Q: What is the starting design, and how does it sit on its target?

A: It is a nanobody against an acetyltransferase, possibly just one domain of the enzyme. The structures and binding effects described here all come from computation, not experiment.

Target sequence: MKSLLRDDVLKGRKPFTWRRILLRCWRQPGKRFIVWWRIANCLFLQGGTFRRWAAFRINRKLESQYNTEIMLGADIGGGFRITHFHGVVITHNVVIGKNLLIRQNTTIGTKNNYGDRLITIGDNVNIGANSCIIGDQITIGDNVTIGAMSFINKDIPSNCTVYTEKVLSIKVAAAK

Starting nanobody: EVQLVESGGGLVQAGGSLRLSCVASGITDSLKNMAWYRQPPGNERDWVATITDRATRYADSVKGRFTVSRDNAKNTLYLQMNSLEPEDTATYYCWDYTRRIWGQGTLVTVSS

Predicted starting complex, target first:
Amino acid sequence: MKSLLRDDVLKGRKPFTWRRILLRCWRQPGKRFIVWWRIANCLFLQGGTFRRWAAFRINRKLESQYNTEIMLGADIGGGFRITHFHGVVITHNVVIGKNLLIRQNTTIGTKNNYGDRLITIGDNVNIGANSCIIGDQITIGDNVTIGAMSFINKDIPSNCTVYTEKVLSIKVAAAK
Amino acid sequence: EVQLVESGGGLVQAGGSLRLSCVASGITDSLKNMAWYRQPPGNERDWVATITDRATRYADSVKGRFTVSRDNAKNTLYLQMNSLEPEDTATYYCWDYTRRIWGQGTLVTVSS
């Protein structure tokens, strides 16, 4: 947890202290979500009835306050950034590397509600706004940029840019 | 009730090798999406390797040295650890993504 918070909040530039974390949360309210989510996830992963109860309570508050649901049990590497806290949803069935950047109205989710499911995402992945990664077993490599409004349901190799092609139609209204 | 039991840990000299096992009991299905994590002394659990039906994935610190595999006939997950370094000293845990359960852990100590 401490190394993850150092990477998330202090960008790995200064040694971890709770005072530095609290100061950054005061100056940058968006960092508050990441700090509390990391605490909740750490409690959940340690196990025990009380710790899991506390973790779920924290995560419900975060969902309500930030319109962002990251399910407990998700494995997300350090340097995790959310640009805008509006409609971000991430399933617990993930292993995500370092420096994930995710934008608003974006979903990483499974297709089914049962069975073996895992979405694997590498390091330095940048996900554009209003995009979806939906599948029960998807592997996305390192250094991938996903364009805005993209639907990803296939494996994506490392070192590429991927986007869903869009066709824009413009019809000029008839003069009255 | 499904239980995961790790074994194969111990003391080894730097440059040595160990093979860890994680045996699942109480399973009616085969093992699917599984992982190895490790917890160095005084630190939190770090991801090591993941195995799925489609792929394997490794943390950068262990790539080329560690190999994850499974034997579904024995409901056993393996971690082959080669070229061990003192930094690999940790308690190693297996994780079942589907059932969200941990094993008890097995201690690996790498001496210089």

Numbering runs sequentially along each chain. In CDR3, the binder's Y97 rests on target strand residues V95 and L118, T98 hydrogen-bonds to target D116, and R100 meets target F44 and H92. In CDR2, R54 and R57 form salt bridges with target D155 and D142, respectively. Framework residues Y37, E44 and W102 add hydrogen bonds. Each mutant is compared with the baseline, the best design so far.

Q: What is the verdict on T50E with Y97F: a help, a hindrance, or neither?

A: A predicted hindrance. The binder's T50 grazes target V95 and L118, while Y97 lies against both. The mutant cannot be placed reliably, so its contacts are unknown. Glutamate might be repelled by nearby target D75, but the loss of the tyrosine hydroxyl could also matter.

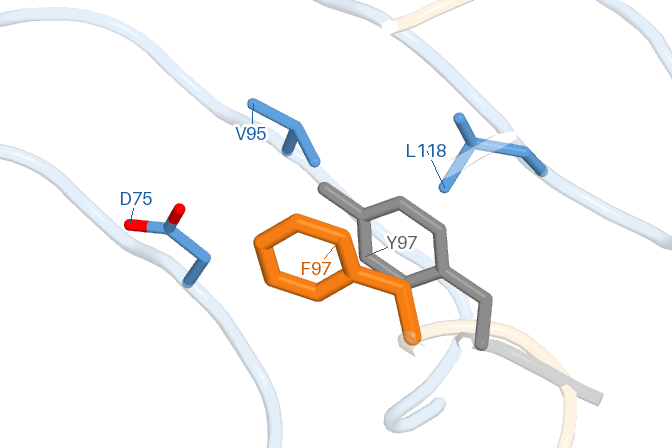
Y97F beside target D75, V95 and L118, with the old side chain gray, the new one orange and target residues blue. Here and below, any dashes link polar atoms that lie close in one sampled model; the discussion ignores those that don't recur across predictions.

Q: True or false: R100N changes binding very little.

A: False; predicted binding deteriorates. The binder's arginine touches target F44 and hydrogen-bonds to H92. No dependable structure emerges, but asparagine may be too short to reach them.

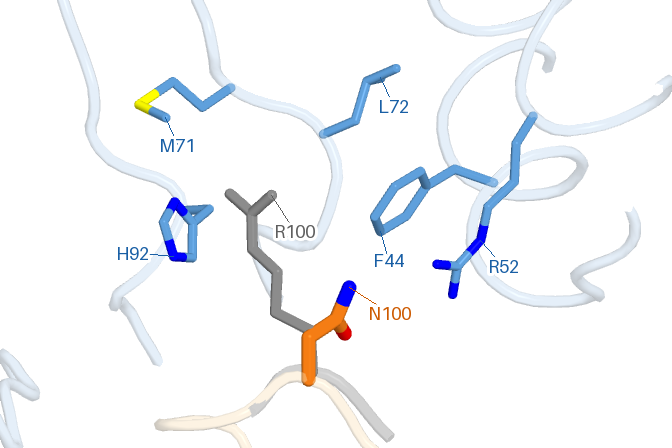
R100N overlaid on the baseline's pose, near target F44, R52 and H92.

Q: Suppose I only keep edits that improve binding. Does R54K qualify?

A: It qualifies; predicted binding goes up, and R54K enters the baseline. Lysine retains the hydrogen bond to the target's Q137 backbone and the salt bridge with D155, but now lies against D155 instead of Q137. Its compact charged tip may fit that aspartate better.

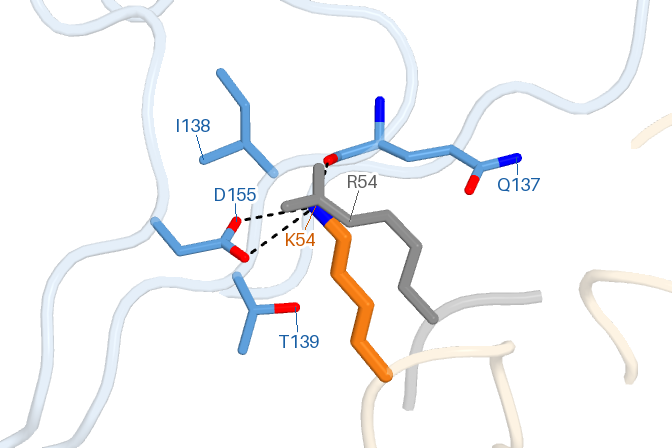
R54K near target Q137, T139 and D155.

Q: Can T50K, T98K and R100Q together be regarded as beneficial?

A: No, the set is computed to be inconsequential. The binder's K50 gains a salt bridge with target D75, and K98 replaces threonine's hydrogen bond to target D116 with another. However, Q100 trades target H92 for F44, and the binder's R57 slips off target T120 and G122. Gains and losses may cancel.

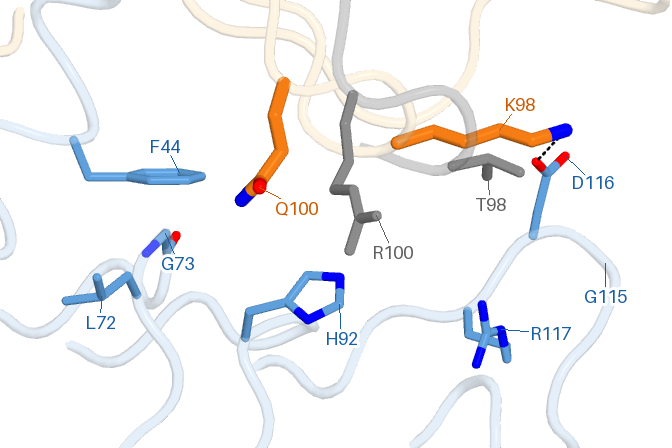
R100Q and T98K near target F44, H92 and D116.

Q: Is Y97M a help, a hindrance, or neither?

A: A hindrance, by prediction. The binder loses the ring that covers target V95 and L118, and its placement becomes uncertain. Methionine is hydrophobic too, so tyrosine's flat shape or its hydroxyl probably matters.

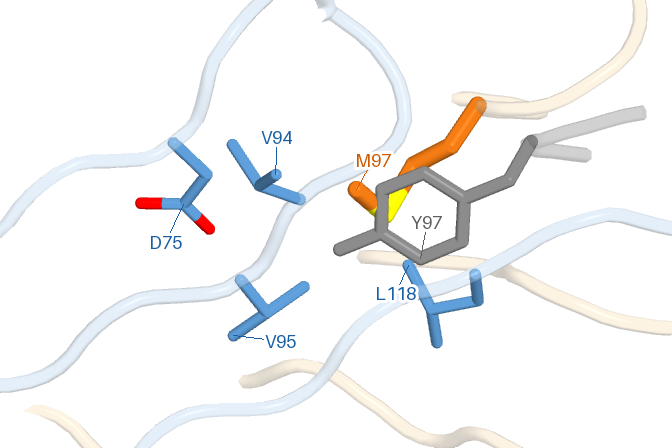
Y97M near target D75, V95 and L118.

Q: True or false: combining K54T, Y97F and R100N makes little difference.

A: False; modelled binding deteriorates sharply, with no trustworthy pose. Threonine cannot keep lysine's salt bridge to target D155, and the binder's contacts with target V95, L118 and H92 are also at risk. R100N is unfavorable alone, but each edit's share here is unknown.

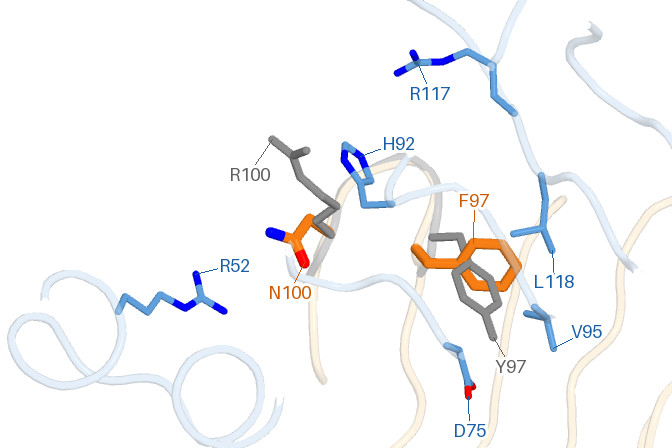
Y97F and R100N overlaid on the baseline's pose, near target H92, V95 and L118.

Q: Does the set K54R, Y97F and T98K qualify as an improvement?

A: It doesn't; predicted binding goes down. K54R undoes the earlier gain beside target D155, while the other edits alter the binder's contacts with target V95, L118 and D116. The resulting structure is too uncertain to divide the blame.

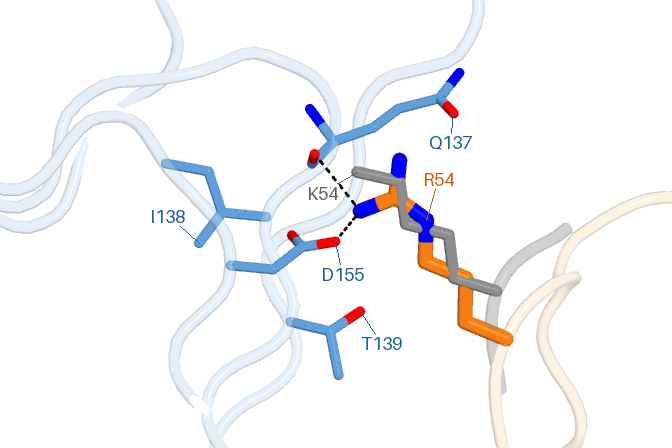
K54R near target Q137, T139 and D155.

Q: Are D53N, A55Y and Y97V beneficial as a group?

A: No, they are expected to be detrimental. The binder's D53 and A55 only brush target Q137 and T139, respectively. Valine may cover target V95 and L118 less well than tyrosine, or the bulky Y55 may crowd the interface. Without a credible pose, both remain guesses.

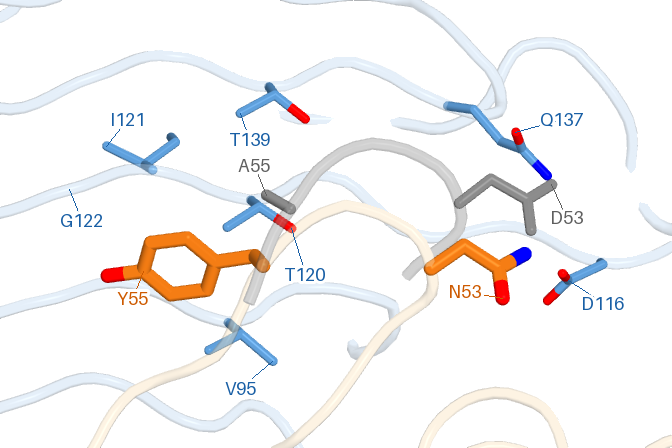
A55Y and D53N near target T120, Q137 and T139.

Q: What about T50K alone: help, hindrance, or neither?

A: Neither, really, in the predictions. Where threonine skims target V95 and L118, lysine forms a salt bridge with D75, and the binder's Y97 gains a hydrogen bond to that same aspartate. The cost of stripping water from the charges may offset these gains.

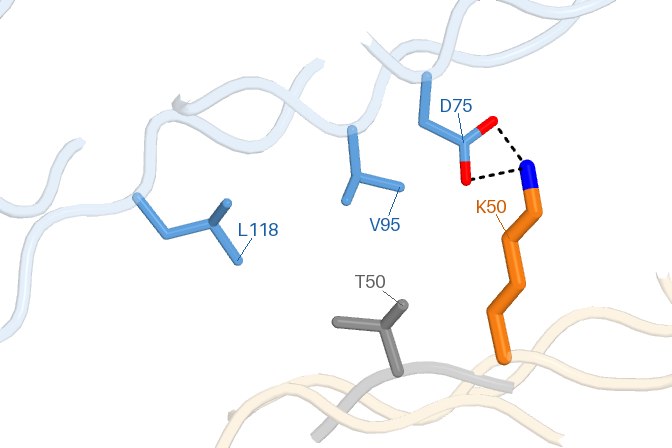
T50K near target D75, V95 and L118.

Q: True or false: T50K plus R100Q changes binding very little.

A: True, as modelled. The binder's K50 again pairs with target D75, while Q100 keeps a hydrogen bond to target H92 and touches F44. The binder loses some CDR2 contacts, with target Q137, T120 and G122. Glutamine, longer than asparagine, seems an adequate substitute at 100 in this setting.

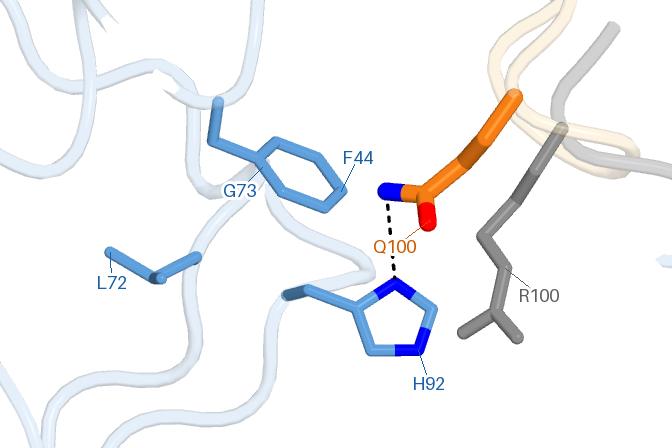
R100Q near target F44, G73 and H92.

Q: Do Y97F, T98S and R100N together make the cut?

A: They don't; predicted binding falls steeply, and no reliable arrangement appears. All three trim CDR3 side chains that engage the target, at V95 and L118, at D116, and at H92. Weakening several neighboring contacts at once may leave the loop unanchored.

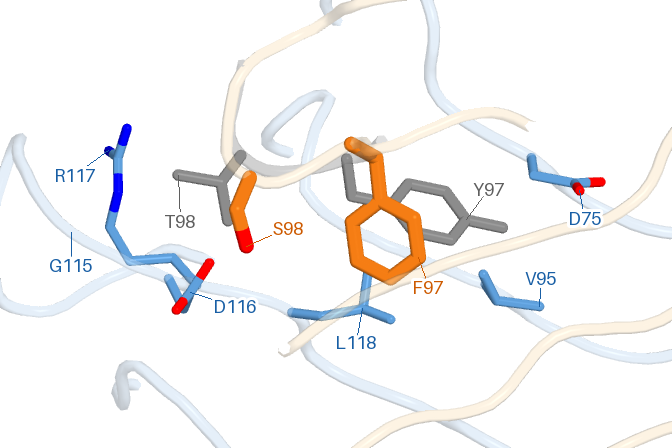
Y97F and T98S overlaid on the baseline's pose, near target V95, D116 and L118.

Q: Is the combination K54T, T98S and R100F beneficial?

A: No, it is computed to be detrimental. The binder gives up the charge facing target D155 and the side chain that hydrogen-bonds to target H92, while serine offers target D116 less surface. These are plausible causes, though the mutant's position is unresolved.

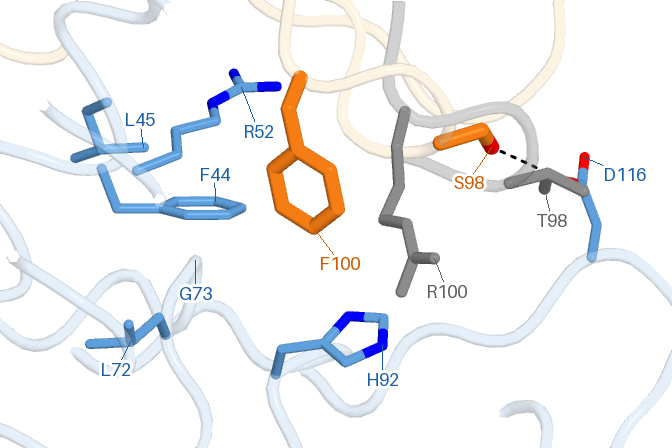
R100F and T98S near target F44, H92 and D116.

Q: How about R57L with T98K: help, hindrance, or neither?

A: A predicted help, and both join the baseline. The binder's L57 stays against target T120 but gives up arginine's salt bridges with D123 and D142. The binder's K98 replaces a hydrogen bond to target D116 with a salt bridge and also touches G115. That charge pairing may outweigh the losses, although neither edit is isolated.

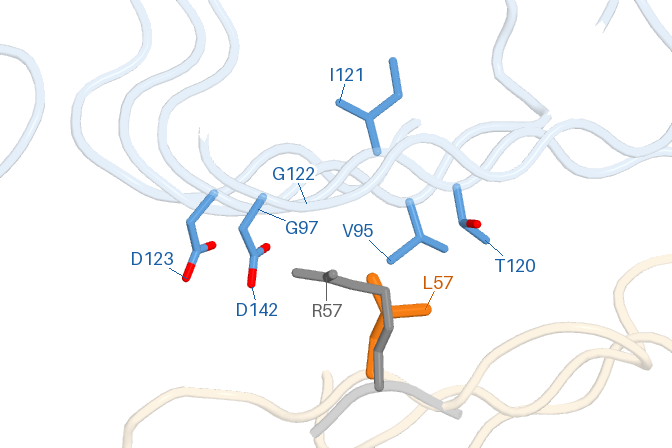
R57L near target T120, D123 and D142.

Q: True or false: S30K, K32I and L57R together have little effect.

A: True; expected binding holds level. The binder's position 30 makes no lasting contact either way, and I32 touches target D116 as lysine does. R57 regains a salt bridge with target D123 without a net benefit, suggesting that charge is optional there.

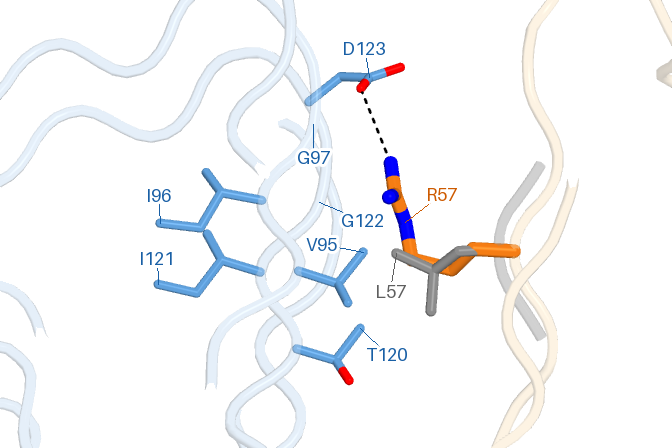
L57R near target T120, G122 and D123.

Q: Does T50K qualify on the present baseline?

A: It doesn't; predicted binding drops heavily. The binder's T50 now rests against target V95, and the lysine mutant has no convincing pose. The same edit is neutral before R57L and T98K, so its effect depends on context. The contacts do not explain why.

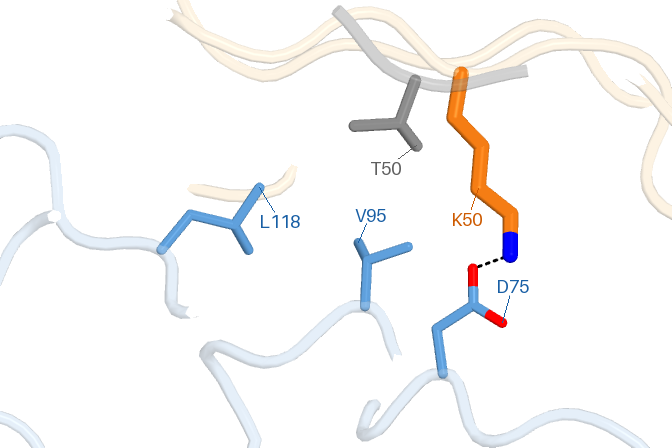
T50K near target D75, V95 and L118.

Q: Can T50V, K98R and R100K be called beneficial together?

A: No, they are predicted to be strongly detrimental. The swaps look conservative, but they alter the binder's contacts with target V95, D116 and H92 at once, and the placement becomes doubtful. Preserving size or charge may not preserve the geometry these contacts need.

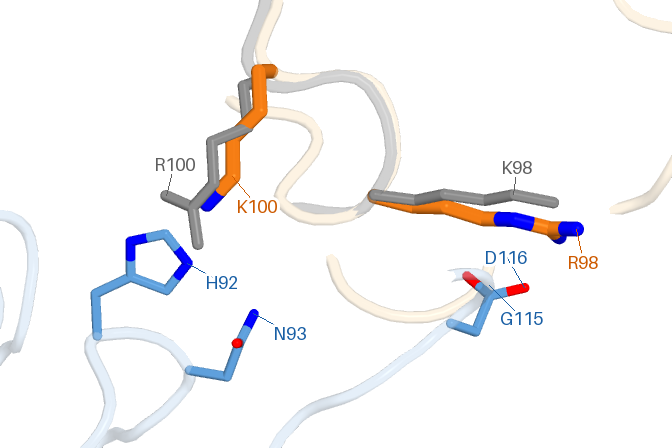
R100K and K98R overlaid on the baseline's pose, near target H92, G115 and D116.

Q: What is the verdict on K32I, T50K and T52L together?

A: A large predicted help, and all three enter the baseline. The binder's L52 settles onto target V95 and L118, where threonine only grazes L118 and its surroundings. K50 pairs with target D75, and I32 stays against target D116. In the framework, Y37 loses its hydrogen bond to target D75 and W47 leaves target V95, while in CDR3 W95 gains contact with target L45.

T50K alone does badly on the same baseline, so its companions matter. Leucine may supply hydrophobic contact that lets the lysine sit productively, but no mutant isolates T52L.

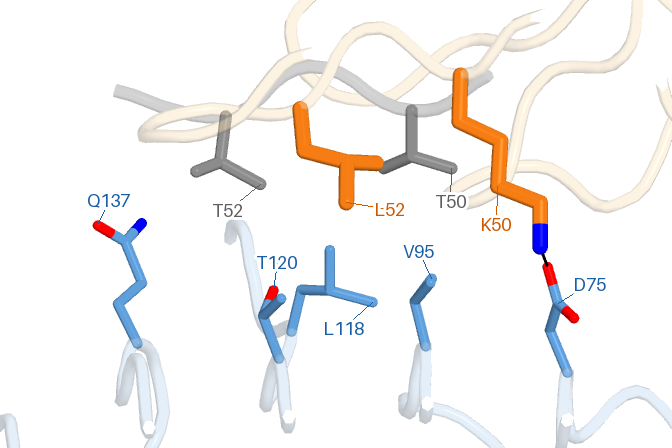
T52L and T50K near target D75, V95 and L118.

Q: True or false: K98R changes binding very little.

A: False; computed binding deteriorates, so lysine stays. Arginine keeps the salt bridge with target D116 and adds contact with G115, while the binder's D29 moves away from the like-charged D116. Those contacts do not account for the decline.

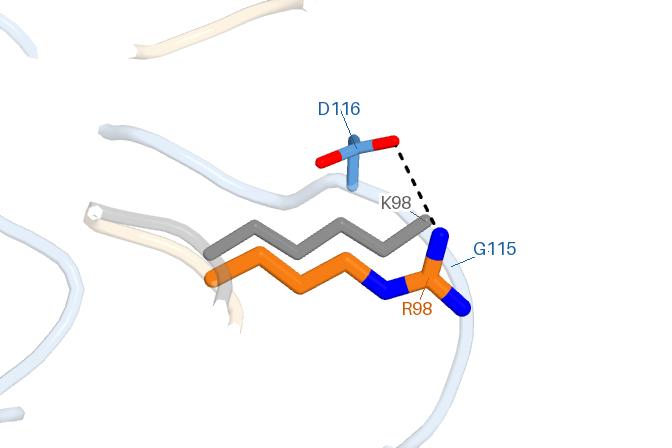
K98R near target G115 and D116.

Q: Which design comes out best overall?

A: The one carrying K32I, T50K, T52L, R54K, R57L and T98K. It is predicted to bind far better than the start, with moderate confidence in the modelled interface.

Final nanobody: EVQLVESGGGLVQAGGSLRLSCVASGITDSLINMAWYRQPPGNERDWVAKILDKATLYADSVKGRFTVSRDNAKNTLYLQMNSLEPEDTATYYCWDYKRRIWGQGTLVTVSS

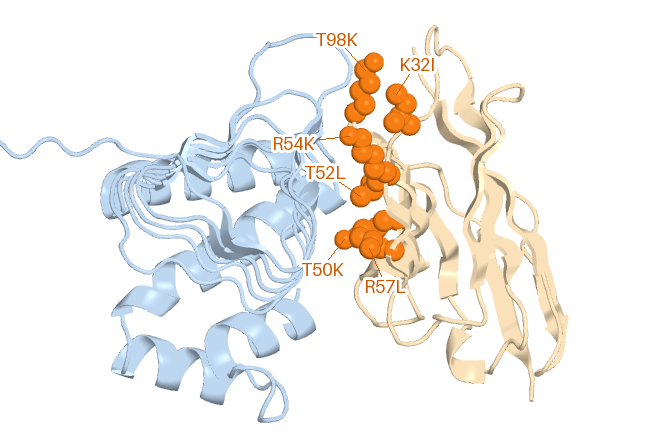
The final complex, with the target pale blue, the binder pale orange and side chains that differ from the start as orange spheres.

Q: What does this target want from a binder?

A: The predictions favor hydrophobic cover for the target's V95 and L118, with positive charges facing the surrounding aspartates. In the best design, the binder's L52 and Y97 provide that cover, and Y97 also hydrogen-bonds to target D75. Lysines at binder positions 54 and 98 pair with target D155 and D116, and each is preferred to arginine. Lysine at 50 pairs with target D75, but accompanies a gain only alongside I32 and L52.

Position 100 appears to want a long polar side chain reaching target F44 and H92: arginine, or glutamine in the combinations tried. The binder's E44, W95 and W102 support the interface at target M1, K2 and L45, though no edit probes them. Position 57 seems able to do without a charge.

The predictions argue against replacing Y97, since every mutant that does so fares worse, and against asparagine at 100. They also caution against assuming that a new salt bridge or a conservative swap will help without considering the neighboring side chains.